Mutating a minibinder against an archaeal UspA domain

A tyrosine sits on a helix beside the last strand of the target, a UspA domain-containing protein from Archaea. The starting design, a 67-residue minibinder, packed around that ring and paired its own second strand with the target's. All structures here were computed, and every effect on binding is a judgment from a predicted interface, not a measurement.

Target: MFKKILYPTDFSEDAEKALEYVKKLKEAGTEEVVILHVIDLVYLEAYEDVYSLEGMDTEQIMEKIKDETMKKLKGIEENLRSHGLKTKLSVRMGKPCAEIVKAAEEENVSLIVLGSTGKGTVSEVVERLLGSTVENVVAHAKTPVLVVR

Starting binder: SRSRRFRRRFYLYVDDEFGGDDVLIGLFYNPSSDKYEFSEEELERLARAFGVSEDDFKEALRVFEEE

Modelled complex:
Amino acid sequence: MFKKILYPTDFSEDAEKALEYVKKLKEAGTEEVVILHVIDLVYLEAYEDVYSLEGMDTEQIMEKIKDETMKKLKGIEENLRSHGLKTKLSVRMGKPCAEIVKAAEEENVSLIVLGSTGKGTVSEVVERLLGSTVENVVAHAKTPVLVVR
Amino acid sequence: SRSRRFRRRFYLYVDDEFGGDDVLIGLFYNPSSDKYEFSEEELERLARAFGVSEDDFKEALRVFEEE
Repeated sequence: MFKKILYPTDFSEDAEKALEYVKKLKEAGTEEVVILHVIDLVYLEAYEDVYSLEGMDTEQIMEKIKDETMKKLKGIEENLRSHGLKTKLSVRMGKPCAEIVKAAEEENVSLIVLGSTGKGTVSEVVERLLGSTVENVVAHAKTPVLVVR
Repeated sequence: SRSRRFRRRFYLYVDDEFGGDDVLIGLFYNPSSDKYEFSEEELERLARAFGVSEDDFKEALRVFEEE
């Protein structure tokens, strides 16, 4: 069950919490994890503020972002591989919810695992605490979605 | 899916390993095809993988079956 899954991460604490449940899915039959990060171009301005003082142009900034992203993804990959899971790294650029749905289809995954941006309030009304990315993935994905909050 | 609310939702409350607040797990899917239909045994395997007790699983299943 859930042999190949997609784990999108924005490197937040919510995503880190979800990663612990990705590891537990091995006991449910998970064999492979596609580790995805979507570079959201909405945040490119913040990156430019940081690196423009170093004299970097846009292309240099993008290369720096991709390199730092790969380093973080490799750390997650090593963690999952040490837990006995096969891994694939993927970096995409665009709107996170759209790229997550596309990646799930392109990789033929059977589950998408997401962390919620909510505070973990105990409630029967889960939808009240979903972030906009999570809410849109749940609404549009053709693949089952597991949300950790 | 544009189908009228056949998206099913299975909820599990999981005790935090380190004594923090409980974690709420939601599994969201559309049962319009056999590929996305989960048996009670499959849901139980998921719950067991997350360390959920048999009693808590049975309660979660009861609520789920009333959807």

Each mutant was built on and compared with the template, the best design so far. Mutated residues belong to the binder, and the partners they touch belong to the target.

The first mutant combined Ile25 to Met, Leu27 to Asn and Phe28 to Tyr on the pairing strand. Ile25 had packed against Tyr21, Leu146 and Val148, Leu27 had grazed the site, and Phe28 had touched Val138 and Val147. The combination was predicted to be very harmful. No reliable binding mode emerged, perhaps because polar groups suited this greasy surface poorly.

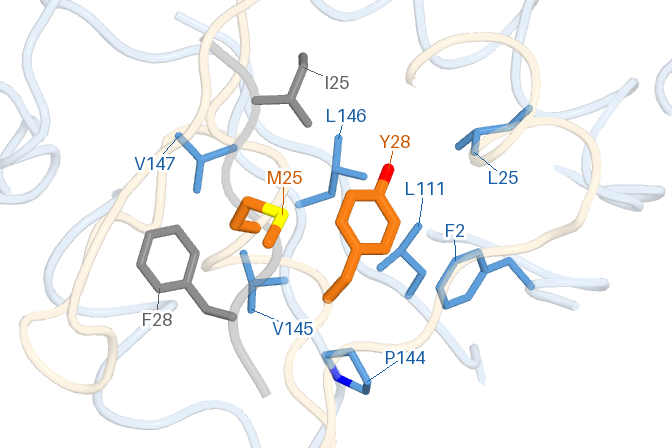
Phe28 to Tyr and Ile25 to Met on the earlier pose near Leu146 and Val147, with old side chains gray, new ones orange and target residues blue. Here and below, any dashes link polar atoms that lie close in one sampled model; a bond that most other predictions lack is treated as absent in the text.

Tyr36 to Phe and Phe38 to Gln altered loop residues that rested on Pro144, with Phe38 also reaching Phe2. The mutant came out far behind in the prediction. Phe36 had no consistent partner and Gln38 kept only Phe2, suggesting that coverage of the proline mattered.

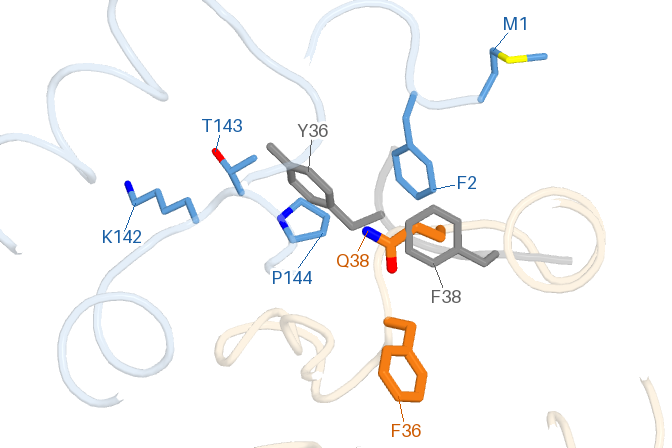
Phe38 to Gln and Tyr36 to Phe near Phe2 and Pro144.

Tyr29 to Asp and Tyr36 to Gln replaced two rings lying against Pro144. This was computed to be strongly unfavorable. Gln36 touched Thr143 and Pro144, but Asp29 hardly reached the proline, and the binder's Arg7 lost Val138 and Ala141. A short, charged side chain was probably poor cover for a proline.

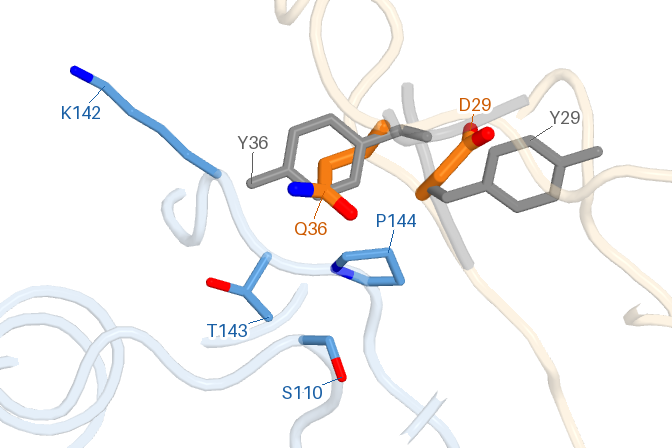
Tyr36 to Gln and Tyr29 to Asp near Thr143 and Pro144.

Arg9 to Phe came with Phe50 to Asn. Arg9 had formed a salt bridge with Glu127, while Phe50, on the binder's helix, had nestled among Tyr21, Lys24, Leu25 and Leu146. The pair was predicted to weaken binding sharply. The complex could not be modelled confidently, plausibly because both a charge pair and a hydrophobic anchor were gone.

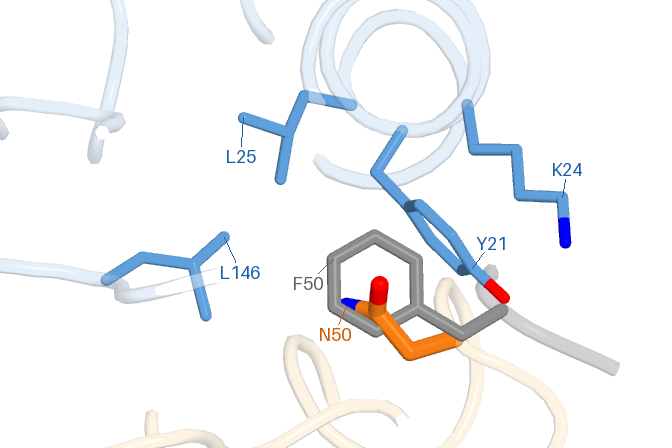
Phe50 to Asn beside Tyr21, Lys24, Leu25 and Leu146.

Next came Leu24 to Lys, Gly26 to Leu and Ala49 to Gln. Leu24 and Gly26 had made backbone hydrogen bonds to Arg149 and Val147, respectively, and Ala49 had touched Glu27 and Ala28. The mutant ranked far lower, with no dependable pose. Repulsion between the new lysine and Arg149 was one possible cause.

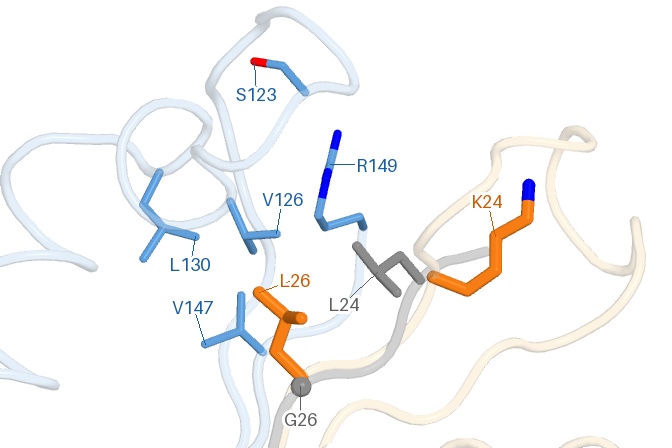
Leu24 to Lys and Gly26 to Leu near Val147 and Arg149.

Gly26 to Glu and Phe50 to Leu changed the glycine paired with Val147 and the ring beside Tyr21. Together they were predicted to be harmful. Glu26 kept the backbone bond and gained a salt bridge with Arg149, but Leu50 missed Lys24, and the binder's Tyr11 left Val126. The smaller leucine may have underfilled its pocket.

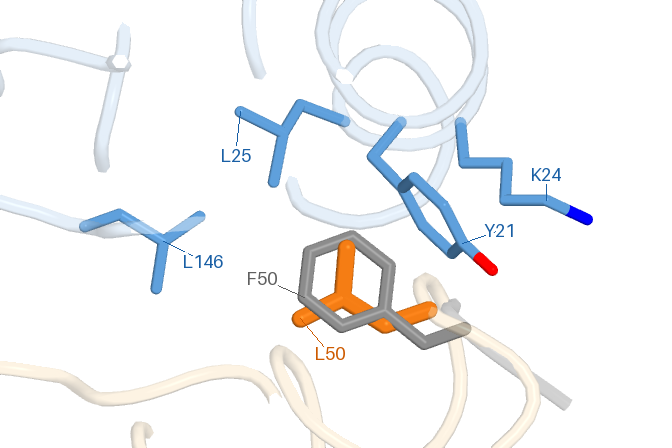
Phe50 to Leu among Tyr21, Lys24, Leu25 and Leu146.

Val14 to Ser and Leu24 to Val trimmed residues that lay against Tyr21 and Arg149, respectively. The result was computed to be very unfavorable. Val24 preserved the Arg149 contacts, but Ser14 only brushed Tyr21 and the binder shifted, possibly for want of nonpolar packing on that ring.

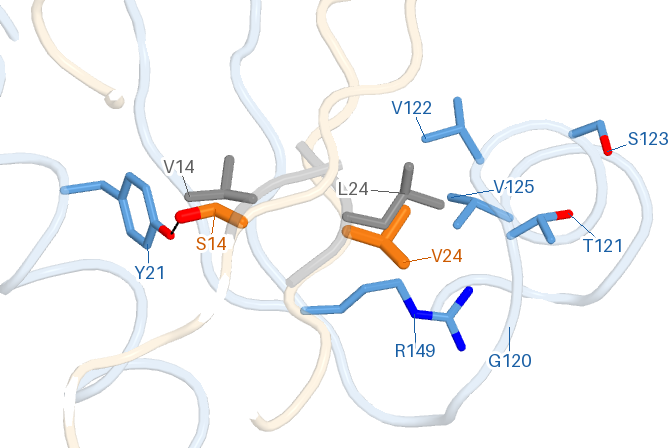
Leu24 to Val and Val14 to Ser near Arg149 and Tyr21.

Ser1 to Asp, Ile25 to Pro and Glu42 to Gly were tried together. Ser1 had no regular partner, Ile25 sat against Tyr21, Leu146 and Val148, and Glu42 touched Met1. The prediction put this mutant far behind, without a credible complex. Proline tends to disrupt strands and glycine to loosen helices, so the binder's fold may have suffered.

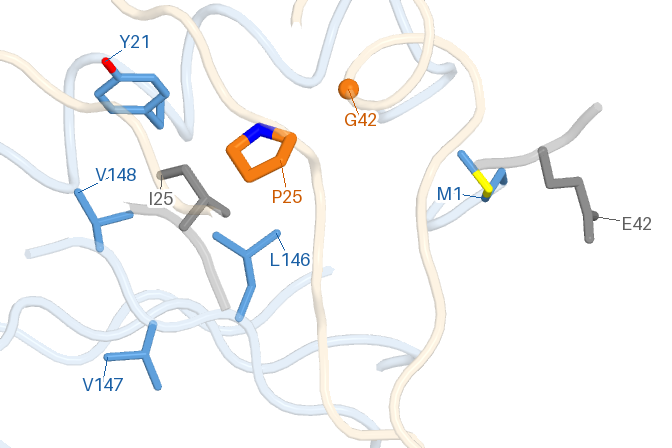
Ile25 to Pro and Glu42 to Gly on the earlier pose near Tyr21, Leu146 and Met1.

Phe28 to Met, Phe38 to Arg and Leu46 to Thr replaced the side chains on Val138 and Val147, on Phe2 and Pro144, and on Leu146. They were predicted to weaken binding greatly. No pose was trustworthy, and so much lost hydrophobic packing was a likely reason.

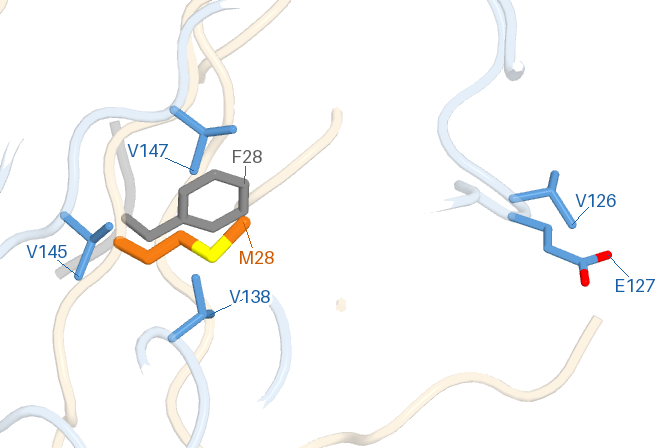
Phe28 to Met near Val138, Val145 and Val147.

Leu24 to Ala, Gly26 to Tyr and Leu46 to Lys involved the residues bonded to Arg149 and Val147 and the leucine on Leu146. This mutant ranked much lower and could not be placed with confidence. A bulky tyrosine may have crowded the paired strands, or lysine may have brought charge into a nonpolar patch.

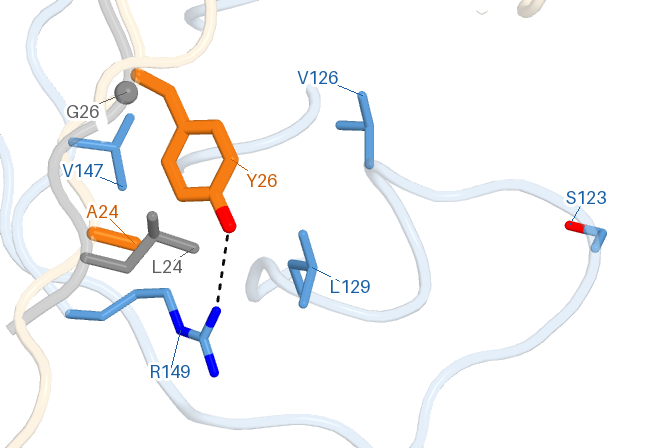
Leu24 to Ala and Gly26 to Tyr near Val147 and Arg149.

Arg9 to Leu and Val14 to Gln changed the partners of Glu127 and Tyr21. The pair was predicted to be highly harmful. Neither new residue held a lasting contact, and packing on Val138, Val126 and Lys17 faded elsewhere, suggesting that the binder's first strand had loosened from the target.

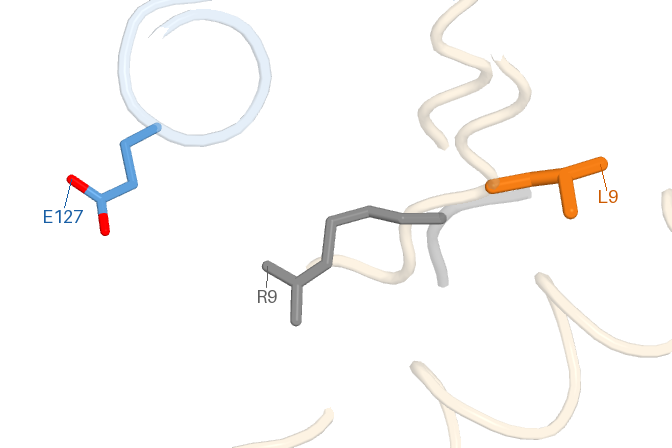
Arg9 to Leu beside Glu127.

Tyr13 to Trp, Phe28 to Leu and Phe38 to Lys altered contacts with Val122, with Val138 and Val147, and with Phe2 and Pro144. The mutant fell far behind in the prediction. Trp13 and Leu28 kept their partners, but Lys38 lost Pro144 and the binder's Arg7 lost its hydrogen bonds. Suspicion fell on the lysine, though it was not tested alone.

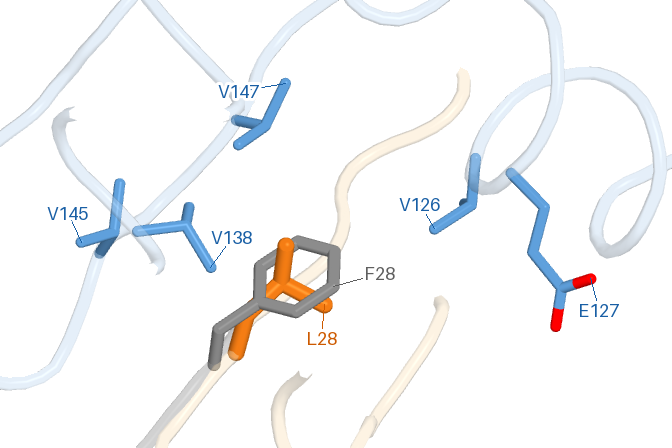
Phe28 to Leu near Val138, Val145 and Val147.

Gly26 to Glu, Tyr36 to Phe and Phe50 to Leu revisited the residues facing Val147, Pro144 and the Tyr21 pocket. The trio was computed to be unfavorable. Glu26 again bridged to Arg149, and Phe36 touched Asn108, Val109, Ser110 and Pro144, but Leu50 missed both Lys24 and Leu25. The added loop contacts apparently did not offset a looser pocket.

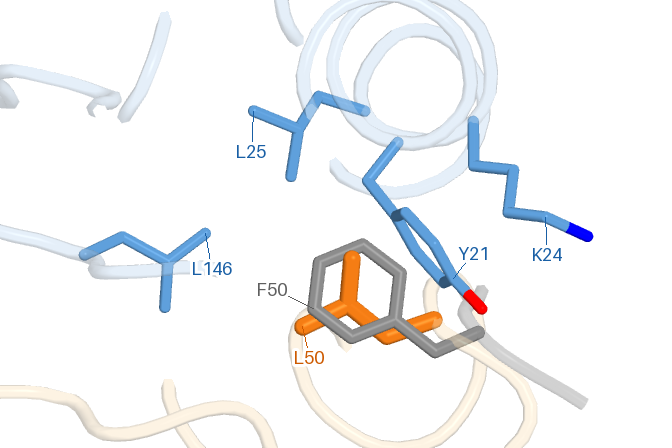
Phe50 to Leu against Tyr21, Lys24, Leu25 and Leu146.

Arg7 to Lys was paired with Gly26 to Glu. Arg7 had packed on Val138 and hydrogen bonded to the backbones of Val138 and Ala141, while Gly26 had bonded to Val147. The mutant was predicted to strengthen binding and became the template. Lys7 stayed on Val138 and bonded to the backbones of Ala141 and Thr143. Glu26 kept the strand pairing and formed its salt bridge with Arg149, although the binder's Tyr11 left Val126. Either mutation could have supplied the gain, but the result pointed to Leu50 as the liability in the earlier Glu26 mutants.

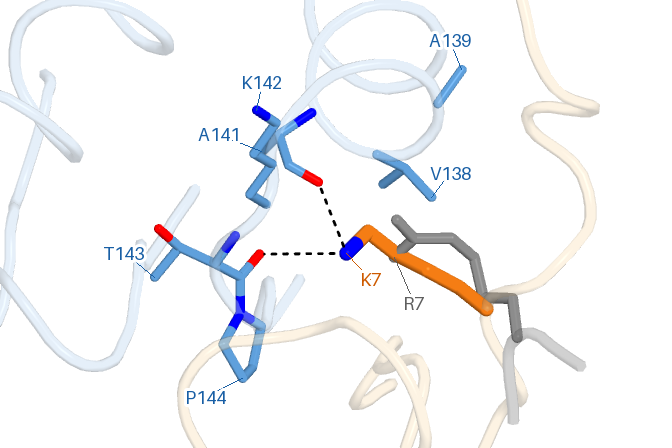
Arg7 to Lys near Val138, Ala141 and Thr143.

With Lys7 and Glu26 carried forward, Phe28 to Arg and Asp34 to Asn were introduced. Phe28 had covered Val138 and Val147 and bonded to the Val145 backbone, while Asp34 had no stable contact. The pair was predicted to be very harmful, leaving no convincing pose. A charge between the valines was the likelier culprit.

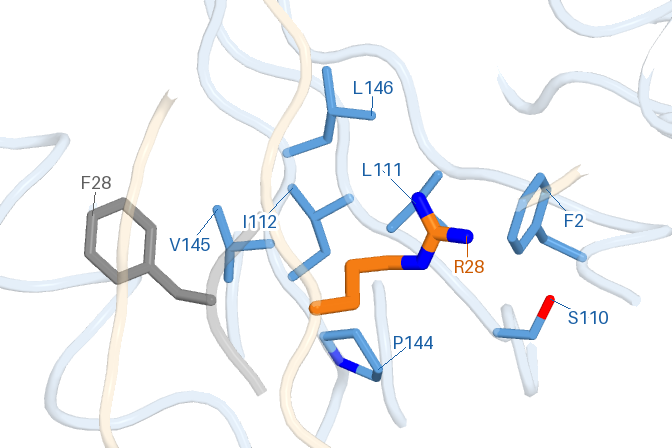
Phe28 to Arg on the earlier pose near Pro144, Val145 and Leu146.

Leu24 to Phe, Leu27 to Phe and Phe50 to Tyr enlarged the residues on Arg149, on Leu146 and in the Tyr21 pocket. The mutant ranked far below the template. Its binding mode was uncertain, perhaps because the snug interface could not absorb the extra bulk.

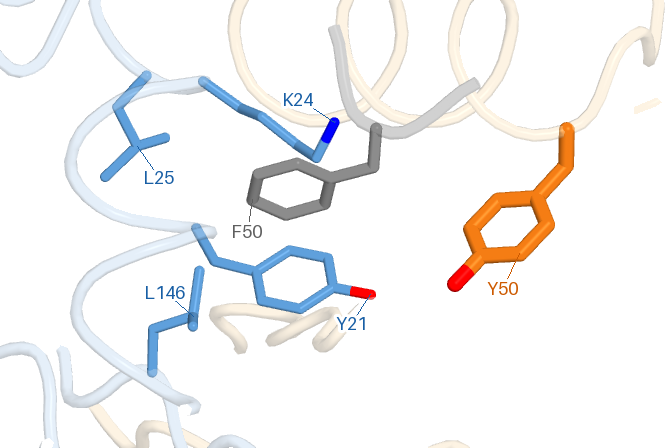
Phe50 to Tyr on the earlier pose beside Tyr21, Lys24, Leu25 and Leu146.

Val23 to Ser, Phe38 to Met and Phe50 to Leu changed the residues on Lys17 and Tyr21, on Phe2 and Pro144, and in the Tyr21 pocket. They were predicted to weaken binding. Ser23 hydrogen bonded to Lys17 and Tyr21, but Met38 lost Pro144 and Leu50 lost Lys24. The binder's Glu17 and Leu46 also let go of Lys24 and Leu146. New polar bonds seemingly could not replace what was lost.

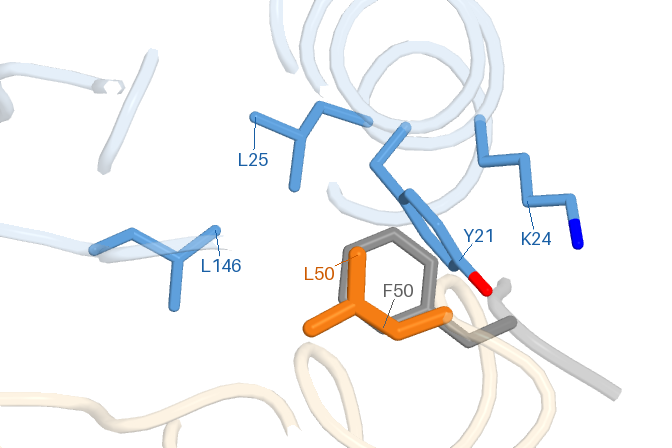
Phe50 to Leu near Tyr21, Lys24, Leu25 and Leu146.

Arg8 to Val, Phe38 to Ile and Glu67 to Asn came together. Of the old residues, only Phe38 had steady partners, Phe2 and Pro144. The mutant came out ahead in the prediction and became the template. Ile38 held both partners, unlike glutamine, lysine or methionine there, while Val8 and Asn67 stayed clear of the target. The contacts did not explain the gain, although valine generally suits a strand like the one it joined.

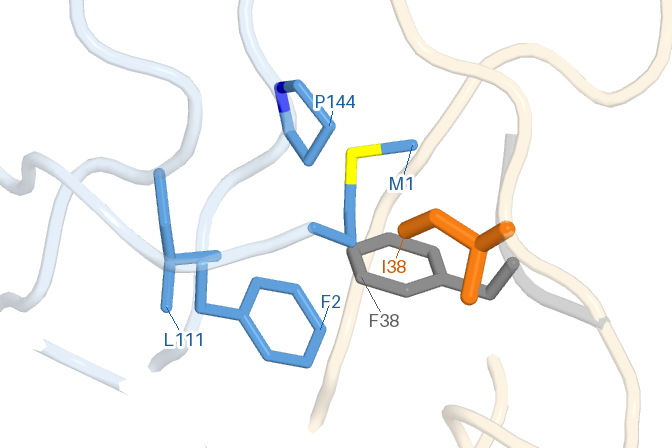
Phe38 to Ile near Phe2, Leu111 and Pro144.

That mutant was the best overall and ranked above the start, with a confidently predicted interface. It carried Lys7, Val8, Glu26, Ile38 and Asn67.

Final binder: SRSRRFKVRFYLYVDDEFGGDDVLIELFYNPSSDKYEISEEELERLARAFGVSEDDFKEALRVFEEN

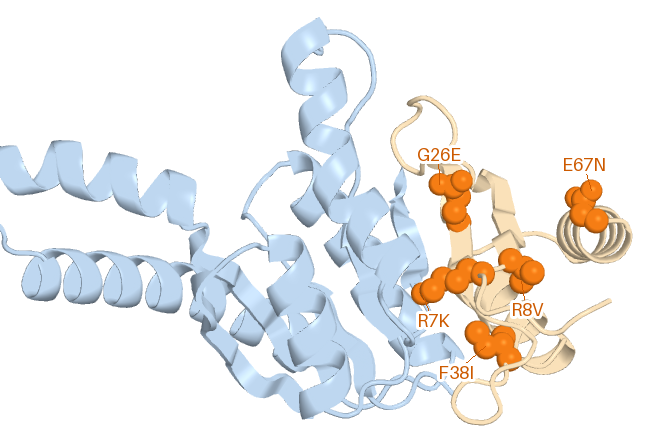
The final complex, with the target pale blue, the binder pale orange and side chains that differ from the start as orange spheres.

For this target, the predictions favored a strand whose positions 24, 26 and 28 paired with the backbones of Arg149, Val147 and Val145, flanked by hydrophobic packing. The binder's Val14, Val23, Ile25 and Phe50 surrounded Tyr21, Leu27 and Leu46 met Leu146, and Phe28 covered Val138 and Val147. Pro144 was best served by rings at binder positions 29 and 36 and isoleucine or phenylalanine at 38. Charges suited the edges, with the binder's Glu26 facing Arg149, Glu17 facing Lys24, and Lys7 reaching the backbone of the Ala141 loop.

Since every mutant carried several mutations, the warnings are inferences. The predictions argued against replacing Phe50, even with leucine, against polar side chains at binder positions 14, 28, 38 and 46, and against proline or large nonpolar additions in the pairing strand.